Substitutions in an antibody Fv modelled against a HicB-like antitoxin

The target was the HicB-like antitoxin domain-containing protein of Secundilactobacillus malefermentans.

Target sequence: MQNDMVSYPAVLTPLENDHFLISFPDIPGAFATAPCLSDAFSLAVDTLGSALLDRPNLPLPSDPPKNQFGPDGSLTILISVDLTHVA

Starting Fv, with each chain numbered sequentially: VH: EVQLVQSGAEVKKPGSSVKVSCKASGYTFTEYLMNWVRQAPGQGLEWMGEINPALDETFYAQKFQGRVTITADKSTSTAYMELSSLRSEDTAVYYCARIDLRYYPYKGLDYWGQGTTVTVSS VL: DIQMTQSPSSLSASVGDRVTITCRISENIRNALAWYQQKPGKAPKLLIYAADNLADGVPSRFSGSGSGTDFTLTISSLQPEDFATYYCQHKSGYTLTFGQGTKLEIK

Co-folded model of the target and the binder:
């Protein structure tokens, strides 16, 4: 059992051409874009892991919203990463 | 072809404001961050701030907080930087430069505008 | 606040020389460092990203190395067109920080 699992909400915002912007409300400046939803999950994990390694202290994660769908068509999901395996 | 074309040189008096534009073409504007970097004569590069156009979300260097406003217009693929309360030490070349969000870790500032010279003369 | 210090501030070298420029950062940034070349009167050009990845169109004589707090840009055989100022840069969250620059003069 890993003691270094951390989880943060990620917001997937639809862009033109069915691309998605990935953002992390608790981690300012951590963004990525993916060409489809299936790629967005994998990229969100990589982005979160790398963004946390670029910081001296981990930000406090927010609770995900009860309704994961936003009025703008965004989707909020919880992304977990094992800090012992972040490259 | 990717291009970042900035507005022309400006001469300003102390206490006034300047607004520099950066028109992007050849790529999807909302898939990149836009950054503003300035360089005083004979000096190094100084980051001023960035905007994520997809979210209309801005971040400013602490030094410029309160004096700089960065905006973007998605319909024209144009970013703007406005600096107020100008002083002589604001004389510099101002650059826009983008960051590709399709790659993480980021590939740095991969394309730069040609620069806009702003001269603040008393 | 991240401090970035380049060494040396300036240097002169001959065509064909091997040149190294270092960048020291006050915090461990793993490999999140980029290098830029700027020729007089021109905008900077990205050379290296993520410490050791060569940007598109950059000659193979340029290379980057290092991790953590100490990073090096190397030009293996200096060419006349390499006269320029070189900057290292790190992005932490949304904040970008540049080193103070290293001016490379040829001859």
């Amino acid at each position: 059992m890993q003691n270094d699992m951390v989880s943060y909400p990620a917001v997937l915002t639809p862009l033109e051409n069915d691309h998605f912007l990935i953002s992390f409300p608790d981690i300012p400046g951590a963004f990525a874009t993916a060409p489809c939803l299936s790629d967005a999950f994998s990229l969100a994990v990589d982005t979160l892991g790398s963004a946390l390694l670029d910081r001296p202290n981990l930000p406090l994660p927010s609770d995900p919203p009860k309704n994961q769908f936003g009025p703008d068509g965004s989707l909020t999901i919880l992304i977990s990463v094992d800090l012992t395996h972040v490259a | 072809e990717v291009q970042l074309v900035q507005s022309g040189a400006e001469v300003k008096k102390p206490g006034s404001s300047v607004k520099v534009s950066c028109k992007a073409s050849g790529y999807t504007f909302t898939e990149y961050l836009m950054n503003w970097v300035r360089q005083a004569p004979g000096q190094g590069l100084e980051w001023m701030g960035e905007i994520n156009p997809a979210l209309d979300e801005t971040f400013y260097a602490q030094k410029f907080q309160g004096r700089v406003t960065i905006t973007a217009d998605k319909s024209t693929s144009t970013a703007y930087m406005e600096l107020s309360s100008l002083r002589s030490e604001d004389t510099a070349v101002y650059y826009c430069a983008r960051i590709d969000l399709r790659y993480y870790p980021y590939k740095g500032l991969d394309y730069w505008g040609q620069g806009t010279t702003v001269t603040v003369s008393s | 606040d991240i401090q970035m210090t380049q060494s040396p501030s300036s240097l002169s070298a001959s065509v064909g020389d091997r040149v190294t420029i270092t960048c020291r950062i006050s915090e461990n940034i793993r490999n999140a460092l980029a290098w830029y070349q700027q020729k007089p009167g021109k905008a900077p050009k990205l050379l290296i990203y993520a410490a050791d990845n060569l940007a598109d169109g950059v000659p193979s004589r340029f290379s980057g190395s290092g991790s953590g707090t100490d990073f090096t840009l190397t030009i293996s055989s200096l060419q006349p067109e390499d006269f320029a100022t070189y900057y290292c840069q790190h992005k932490s969250g949304y904040t970008l920080t540049f080193g103070q620059g290293t001016k490379l003069e040829i001859k």

All structures were computer models, and their effects on binding were predicted, not measured.

The first mutant, heavy Y32H, replaced a CDR-H1 tyrosine that had no stable contact with the target. In its presence, predicted binding was enhanced, and it became the template. Histidine made no stable contact either, leaving the gain unexplained.

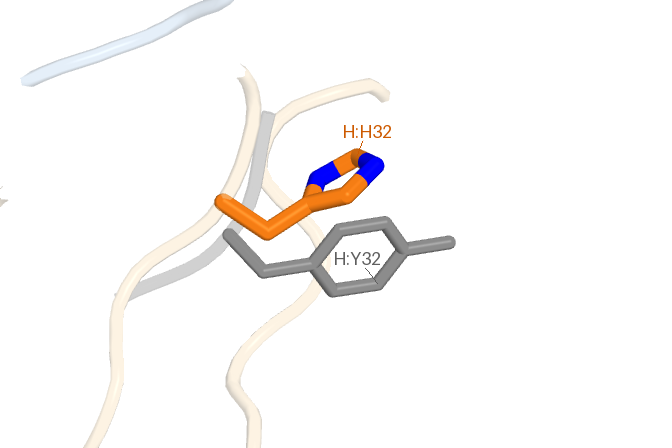
Heavy Y32H, with no target residue near enough to draw; close-ups show old side chains gray, new ones orange and target residues blue. The close-ups each come from a single predicted structure, whose polar contacts are dashed; some don't hold up in repeat predictions, and the text doesn't count them.

Heavy L101I and R102K were combined with light S92F. In CDR-H3, L101 lay against target F31, A32 and T33 and shared a main-chain hydrogen bond with T33. R102 grazed target T33, and S92 target D54. By calculation, the combination severely compromised binding. No reliable pose emerged, and no single substitution could be blamed.

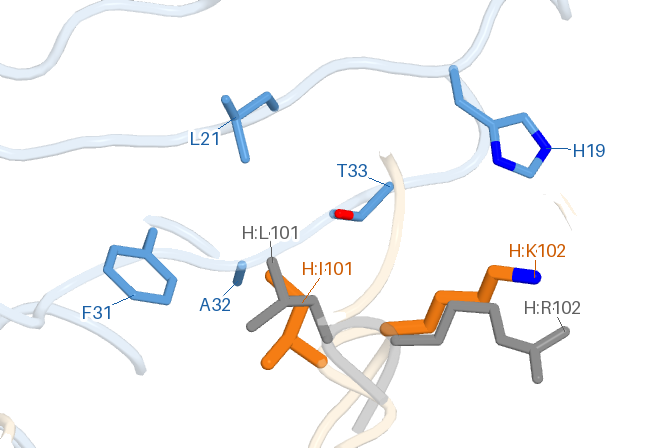
Heavy L101I and R102K beside target F31, A32 and T33.

Heavy T30D, heavy N52E and light G93D added three carboxylates. T30 brushed target L15, N52 rested on target F31, and G93 skimmed target P28, G29 and D54. The modelled hold loosened greatly, with no credible pose. Burying charge against F31, or bringing it near D54, may have been costly.

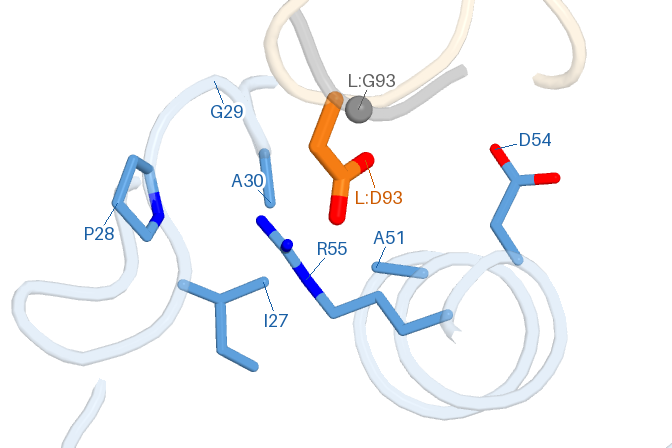
Light G93D overlaid on the template pose near target P28, G29 and D54.

Heavy T28S removed a methyl group from a CDR-H1 residue lightly touching target E16 and N17. The prediction was a gain, and the template adopted it. Serine only brushed N17, so the contacts offered no clear reason.

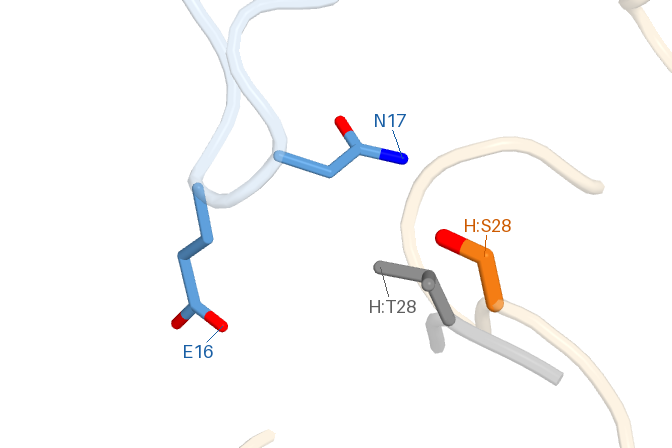
Heavy T28S beside target E16 and N17.

Heavy L101Y came with light R30G and G93D. L101 sat on target F31–T33, R30 met target L53 and A87 and bonded to the A87 backbone, and G93 grazed target G29, D54 and R55. The mutant was predicted to be a far inferior binder. It had no dependable pose, perhaps through crowding at heavy 101, loss of the arginine or the added charge.

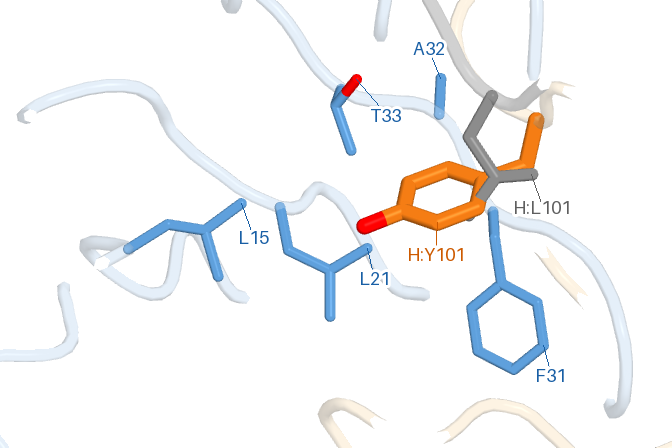
Heavy L101Y overlaid on the template pose near target F31, A32 and T33.

Heavy Y104G deleted a CDR-H3 ring lying on target D46, T47 and S50. Computed binding appeared about the same, and the template was retained. Glycine made no lasting contact, and backbone bonds from heavy L101 to target T33 and heavy Y106 to target F31 disappeared. The ring was apparently dispensable.

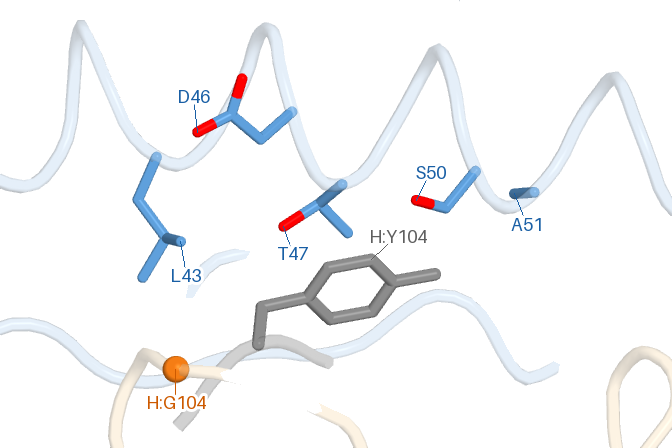
Heavy Y104G beside target D46, T47 and S50.

Heavy E31D and L33G shortened two CDR-H1 side chains. E31 touched target L15 and hydrogen-bonded to target N17, H19 and T33, while L33 met target F31. According to the model, the pair badly compromised binding. No trustworthy pose remained, possibly reflecting shorter polar reach, a cavity beside F31, or both.

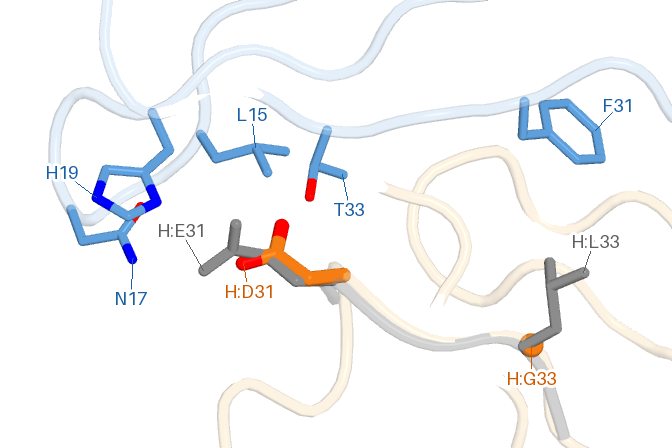
Heavy E31D and L33G overlaid on the template pose near target N17, H19, F31 and T33.

Heavy F59L replaced a CDR-H2 ring covering target P28, G29 and F31. The predicted hold loosened, and the mutant was set aside. Leucine kept no regular contact, suggesting that this patch needed the reach and flat face of the ring as well as hydrophobicity.

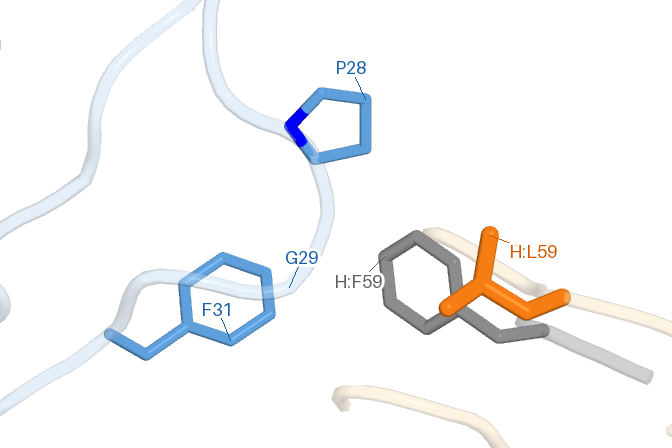
Heavy F59L beside target P28, G29 and F31.

Heavy N52A and Y104G were joined with light G93L. N52 contacted target F31, Y104 covered target D46, T47 and S50, and G93 skimmed target G29, D54 and R55. The computed result was a gain, and all three entered the template. A52 stayed on F31, G104 grazed target A32 and L43, and L93 settled against target G29, A30, A51 and R55. Heavy Y103 gained a main-chain bond with target T33 and contact with P35, and heavy S28 bonded to target N17. Since Y104G alone had been neutral, added nonpolar packing at light 93 or a less polar neighbour for F31 plausibly helped, although neither was isolated.

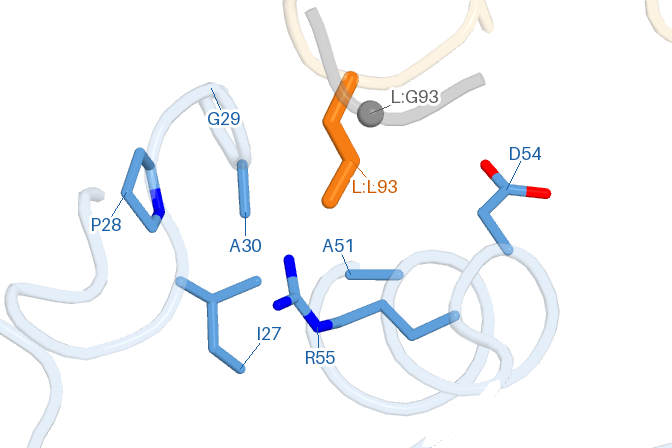
Light G93L beside target G29, A30, A51 and R55.

Heavy E31Q neutralized the glutamate that touched target L15, H19 and T33 and bonded to N17 and H19. With it installed, the Fv was predicted to be an inferior binder. Glutamine still touched H19 and T33 and made a backbone bond with T33, but lost L15 and the bonds to N17 and H19. The carboxylate probably suited those two hydrogen-bond donors better than an amide did.

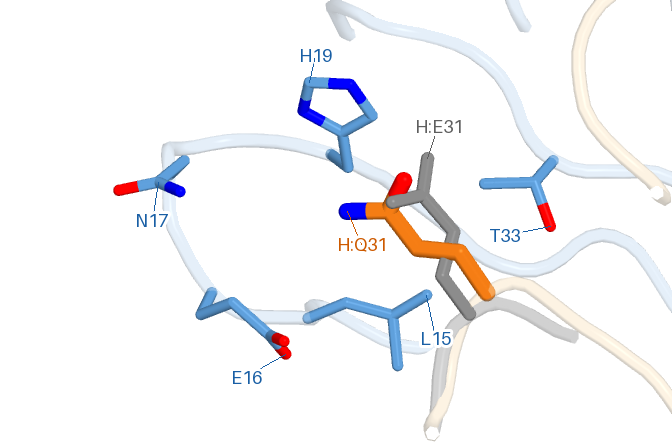
Heavy E31Q beside target L15, N17, H19 and T33.

Heavy L101E put an acid in place of the leucine seated on target F31, A32 and T33. In its presence, predicted binding was sharply diminished. The main-chain pairing with T33 survived, but the packing vanished, and heavy F59 lost target F31. Backbone pairing was apparently insufficient without a nonpolar side chain covering this surface.

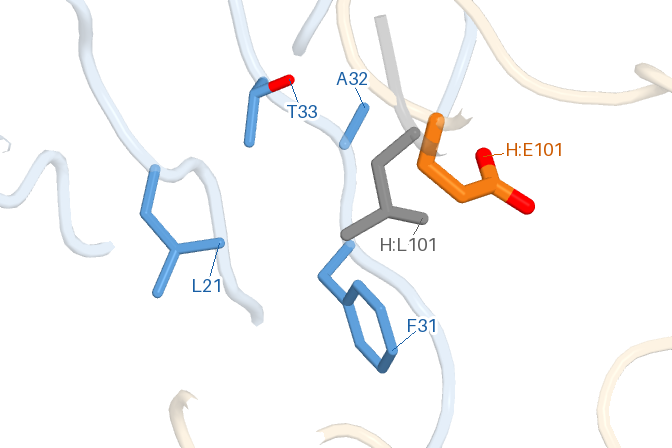
Heavy L101E beside target F31, A32 and T33.

Heavy L55F and Y103F were tested together. L55 contacted target L21 and F31, while Y103 paired with the target T33 backbone, touched P35 and hydrogen-bonded to D39. In the calculations, the pair greatly compromised binding. F55 added target S23, but heavy F59 lost F31, and F103 kept only its backbone bond. The missing hydroxyl, crowding around F31, or both may have been responsible.

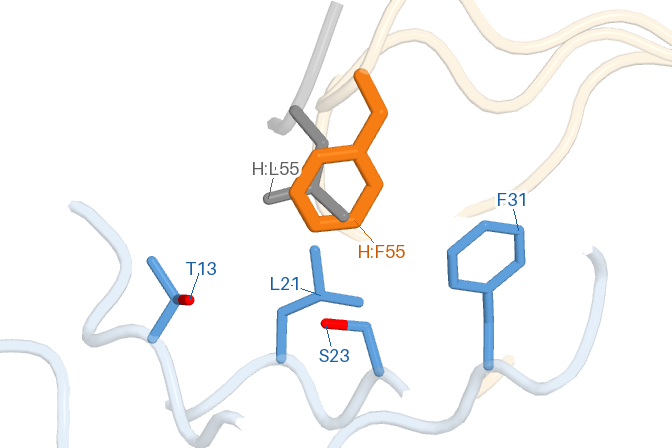
Heavy L55F beside target L21, S23 and F31.

Heavy L33F and F59V were combined with light Y94N. L33 touched target F31, F59 spanned target P28, G29 and F31, and Y94 lay on P28. The modelled hold loosened drastically, leaving no reliable pose. Valine probably fell short at heavy 59, as leucine had, though the other substitutions could have contributed.

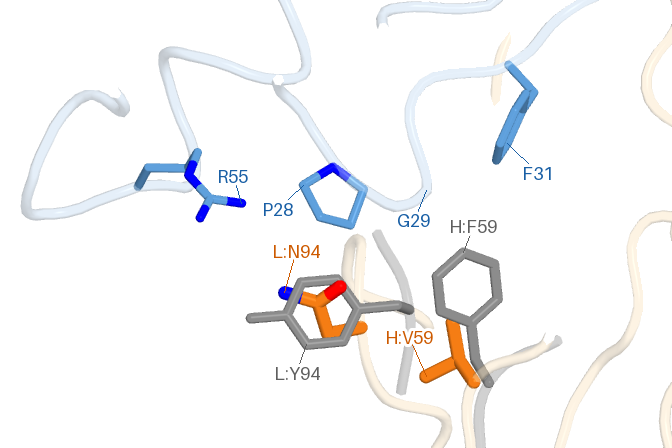
Heavy F59V and light Y94N beside target P28, G29 and F31.

Light R30I replaced a CDR-L1 arginine that leaned on target L53 and bonded to its backbone. The predicted effect was a loss. Isoleucine preserved the packing but could not donate the hydrogen bond, suggesting that the arginine's polar tip mattered.

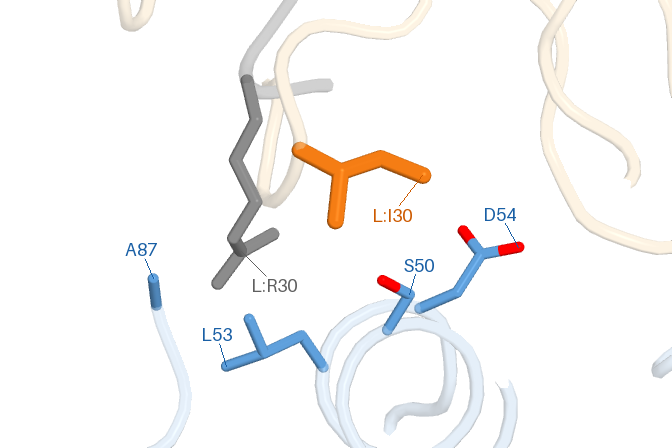
Light R30I beside target L53 and D54.

Heavy L55I and light Y94T introduced two β-branched residues. L55 met target L21 and F31, and Y94 met target P28. The mutant was predicted to be a superior binder and became the template. I55 added target T13 to the leucine's contacts, T94 retained P28, and heavy E31 gained a backbone bond with target T33. A better fit at heavy 55 was plausible, but the credit could not be divided.

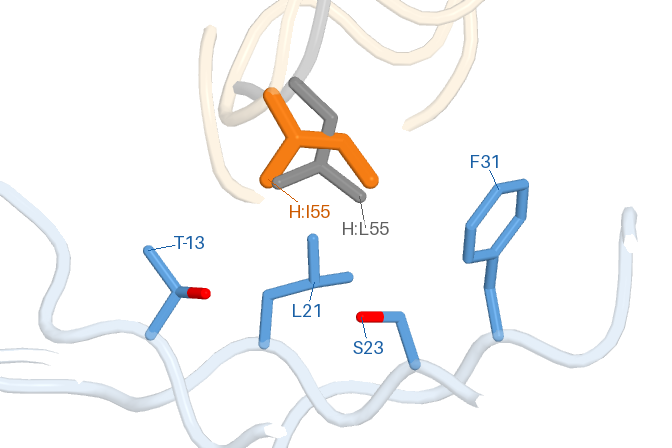
Heavy L55I beside target T13, L21 and F31.

Heavy E31D and I55L came with light L93T. E31 touched target L15, H19 and T33 and bonded to N17, H19 and T33; I55 met target T13, L21 and F31; L93 met target G29 and A51. Computed binding was diminished, and the template stood. D31 still bonded to all three partners but lost L15, and L55 lost T13. T93 kept both contacts, added target A30 and bonded to the P28 backbone. The lost packing may have outweighed these additions.

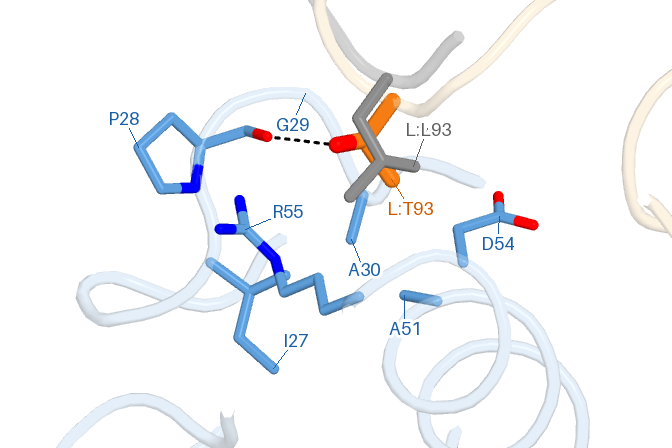
Light L93T beside target P28, G29, A30 and A51.

Heavy L33P was paired with light R30W. L33 rested on target F31, while R30 touched target L53 and formed a salt bridge with D54. The pair was predicted to compromise binding severely. Proline lost F31, tryptophan lay on L53 and D54 without the charge pairing, and heavy E31 lost its backbone bond with target T33. Either substitution could have been responsible, with proline possibly distorting CDR-H1.

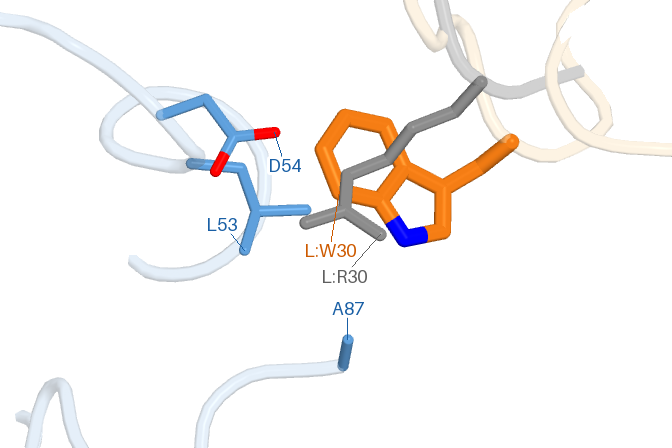
Light R30W beside target L53 and D54.

The best design carried heavy T28S, Y32H, N52A, L55I and Y104G with light G93L and Y94T. Its interface was modelled with confidence, and its predicted binding far exceeded that of the starting Fv.

Final sequence: VH: EVQLVQSGAEVKKPGSSVKVSCKASGYSFTEHLMNWVRQAPGQGLEWMGEIAPAIDETFYAQKFQGRVTITADKSTSTAYMELSSLRSEDTAVYYCARIDLRYGPYKGLDYWGQGTTVTVSS VL: DIQMTQSPSSLSASVGDRVTITCRISENIRNALAWYQQKPGKAPKLLIYAADNLADGVPSRFSGSGSGTDFTLTISSLQPEDFATYYCQHKSLTTLTFGQGTKLEIK

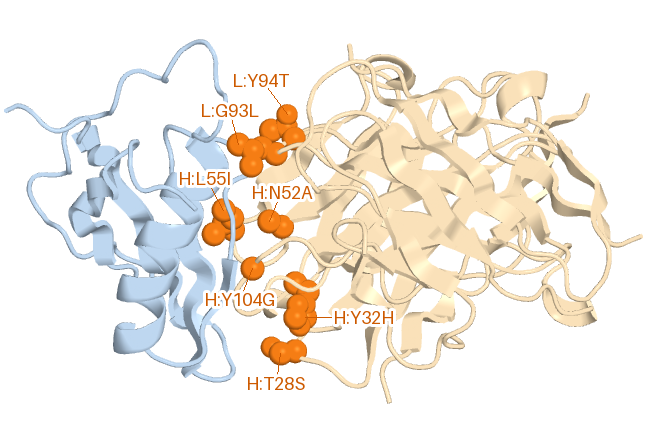
The final complex, with the target pale blue, the binder pale orange and side chains differing from the start as orange spheres.

The predictions favored a nonpolar enclosure for target F31, built from heavy L33, A52, I55, F59 and L101, with the clearest evidence for the ring at 59 and leucine at 101. Beside it, heavy 101–103 made backbone bonds with target T33. Polar anchors flanked this core: glutamate at heavy 31 for target N17 and H19, tyrosine at heavy 103 for D39, and arginine at light 30 for L53 and D54. Leucine at light 93 and threonine at light 94 covered target P28, G29 and A51, although both arrived with other substitutions, while heavy 104 needed no side chain.

The predictions disfavored an acid at heavy 101, a smaller aliphatic residue at heavy 59, and neutralizing heavy E31 or light R30. Replacing heavy L33, enlarging heavy 55, removing the heavy Y103 hydroxyl and placing aspartate at light 93 also fared poorly, but only in combinations, so those cautions were less certain.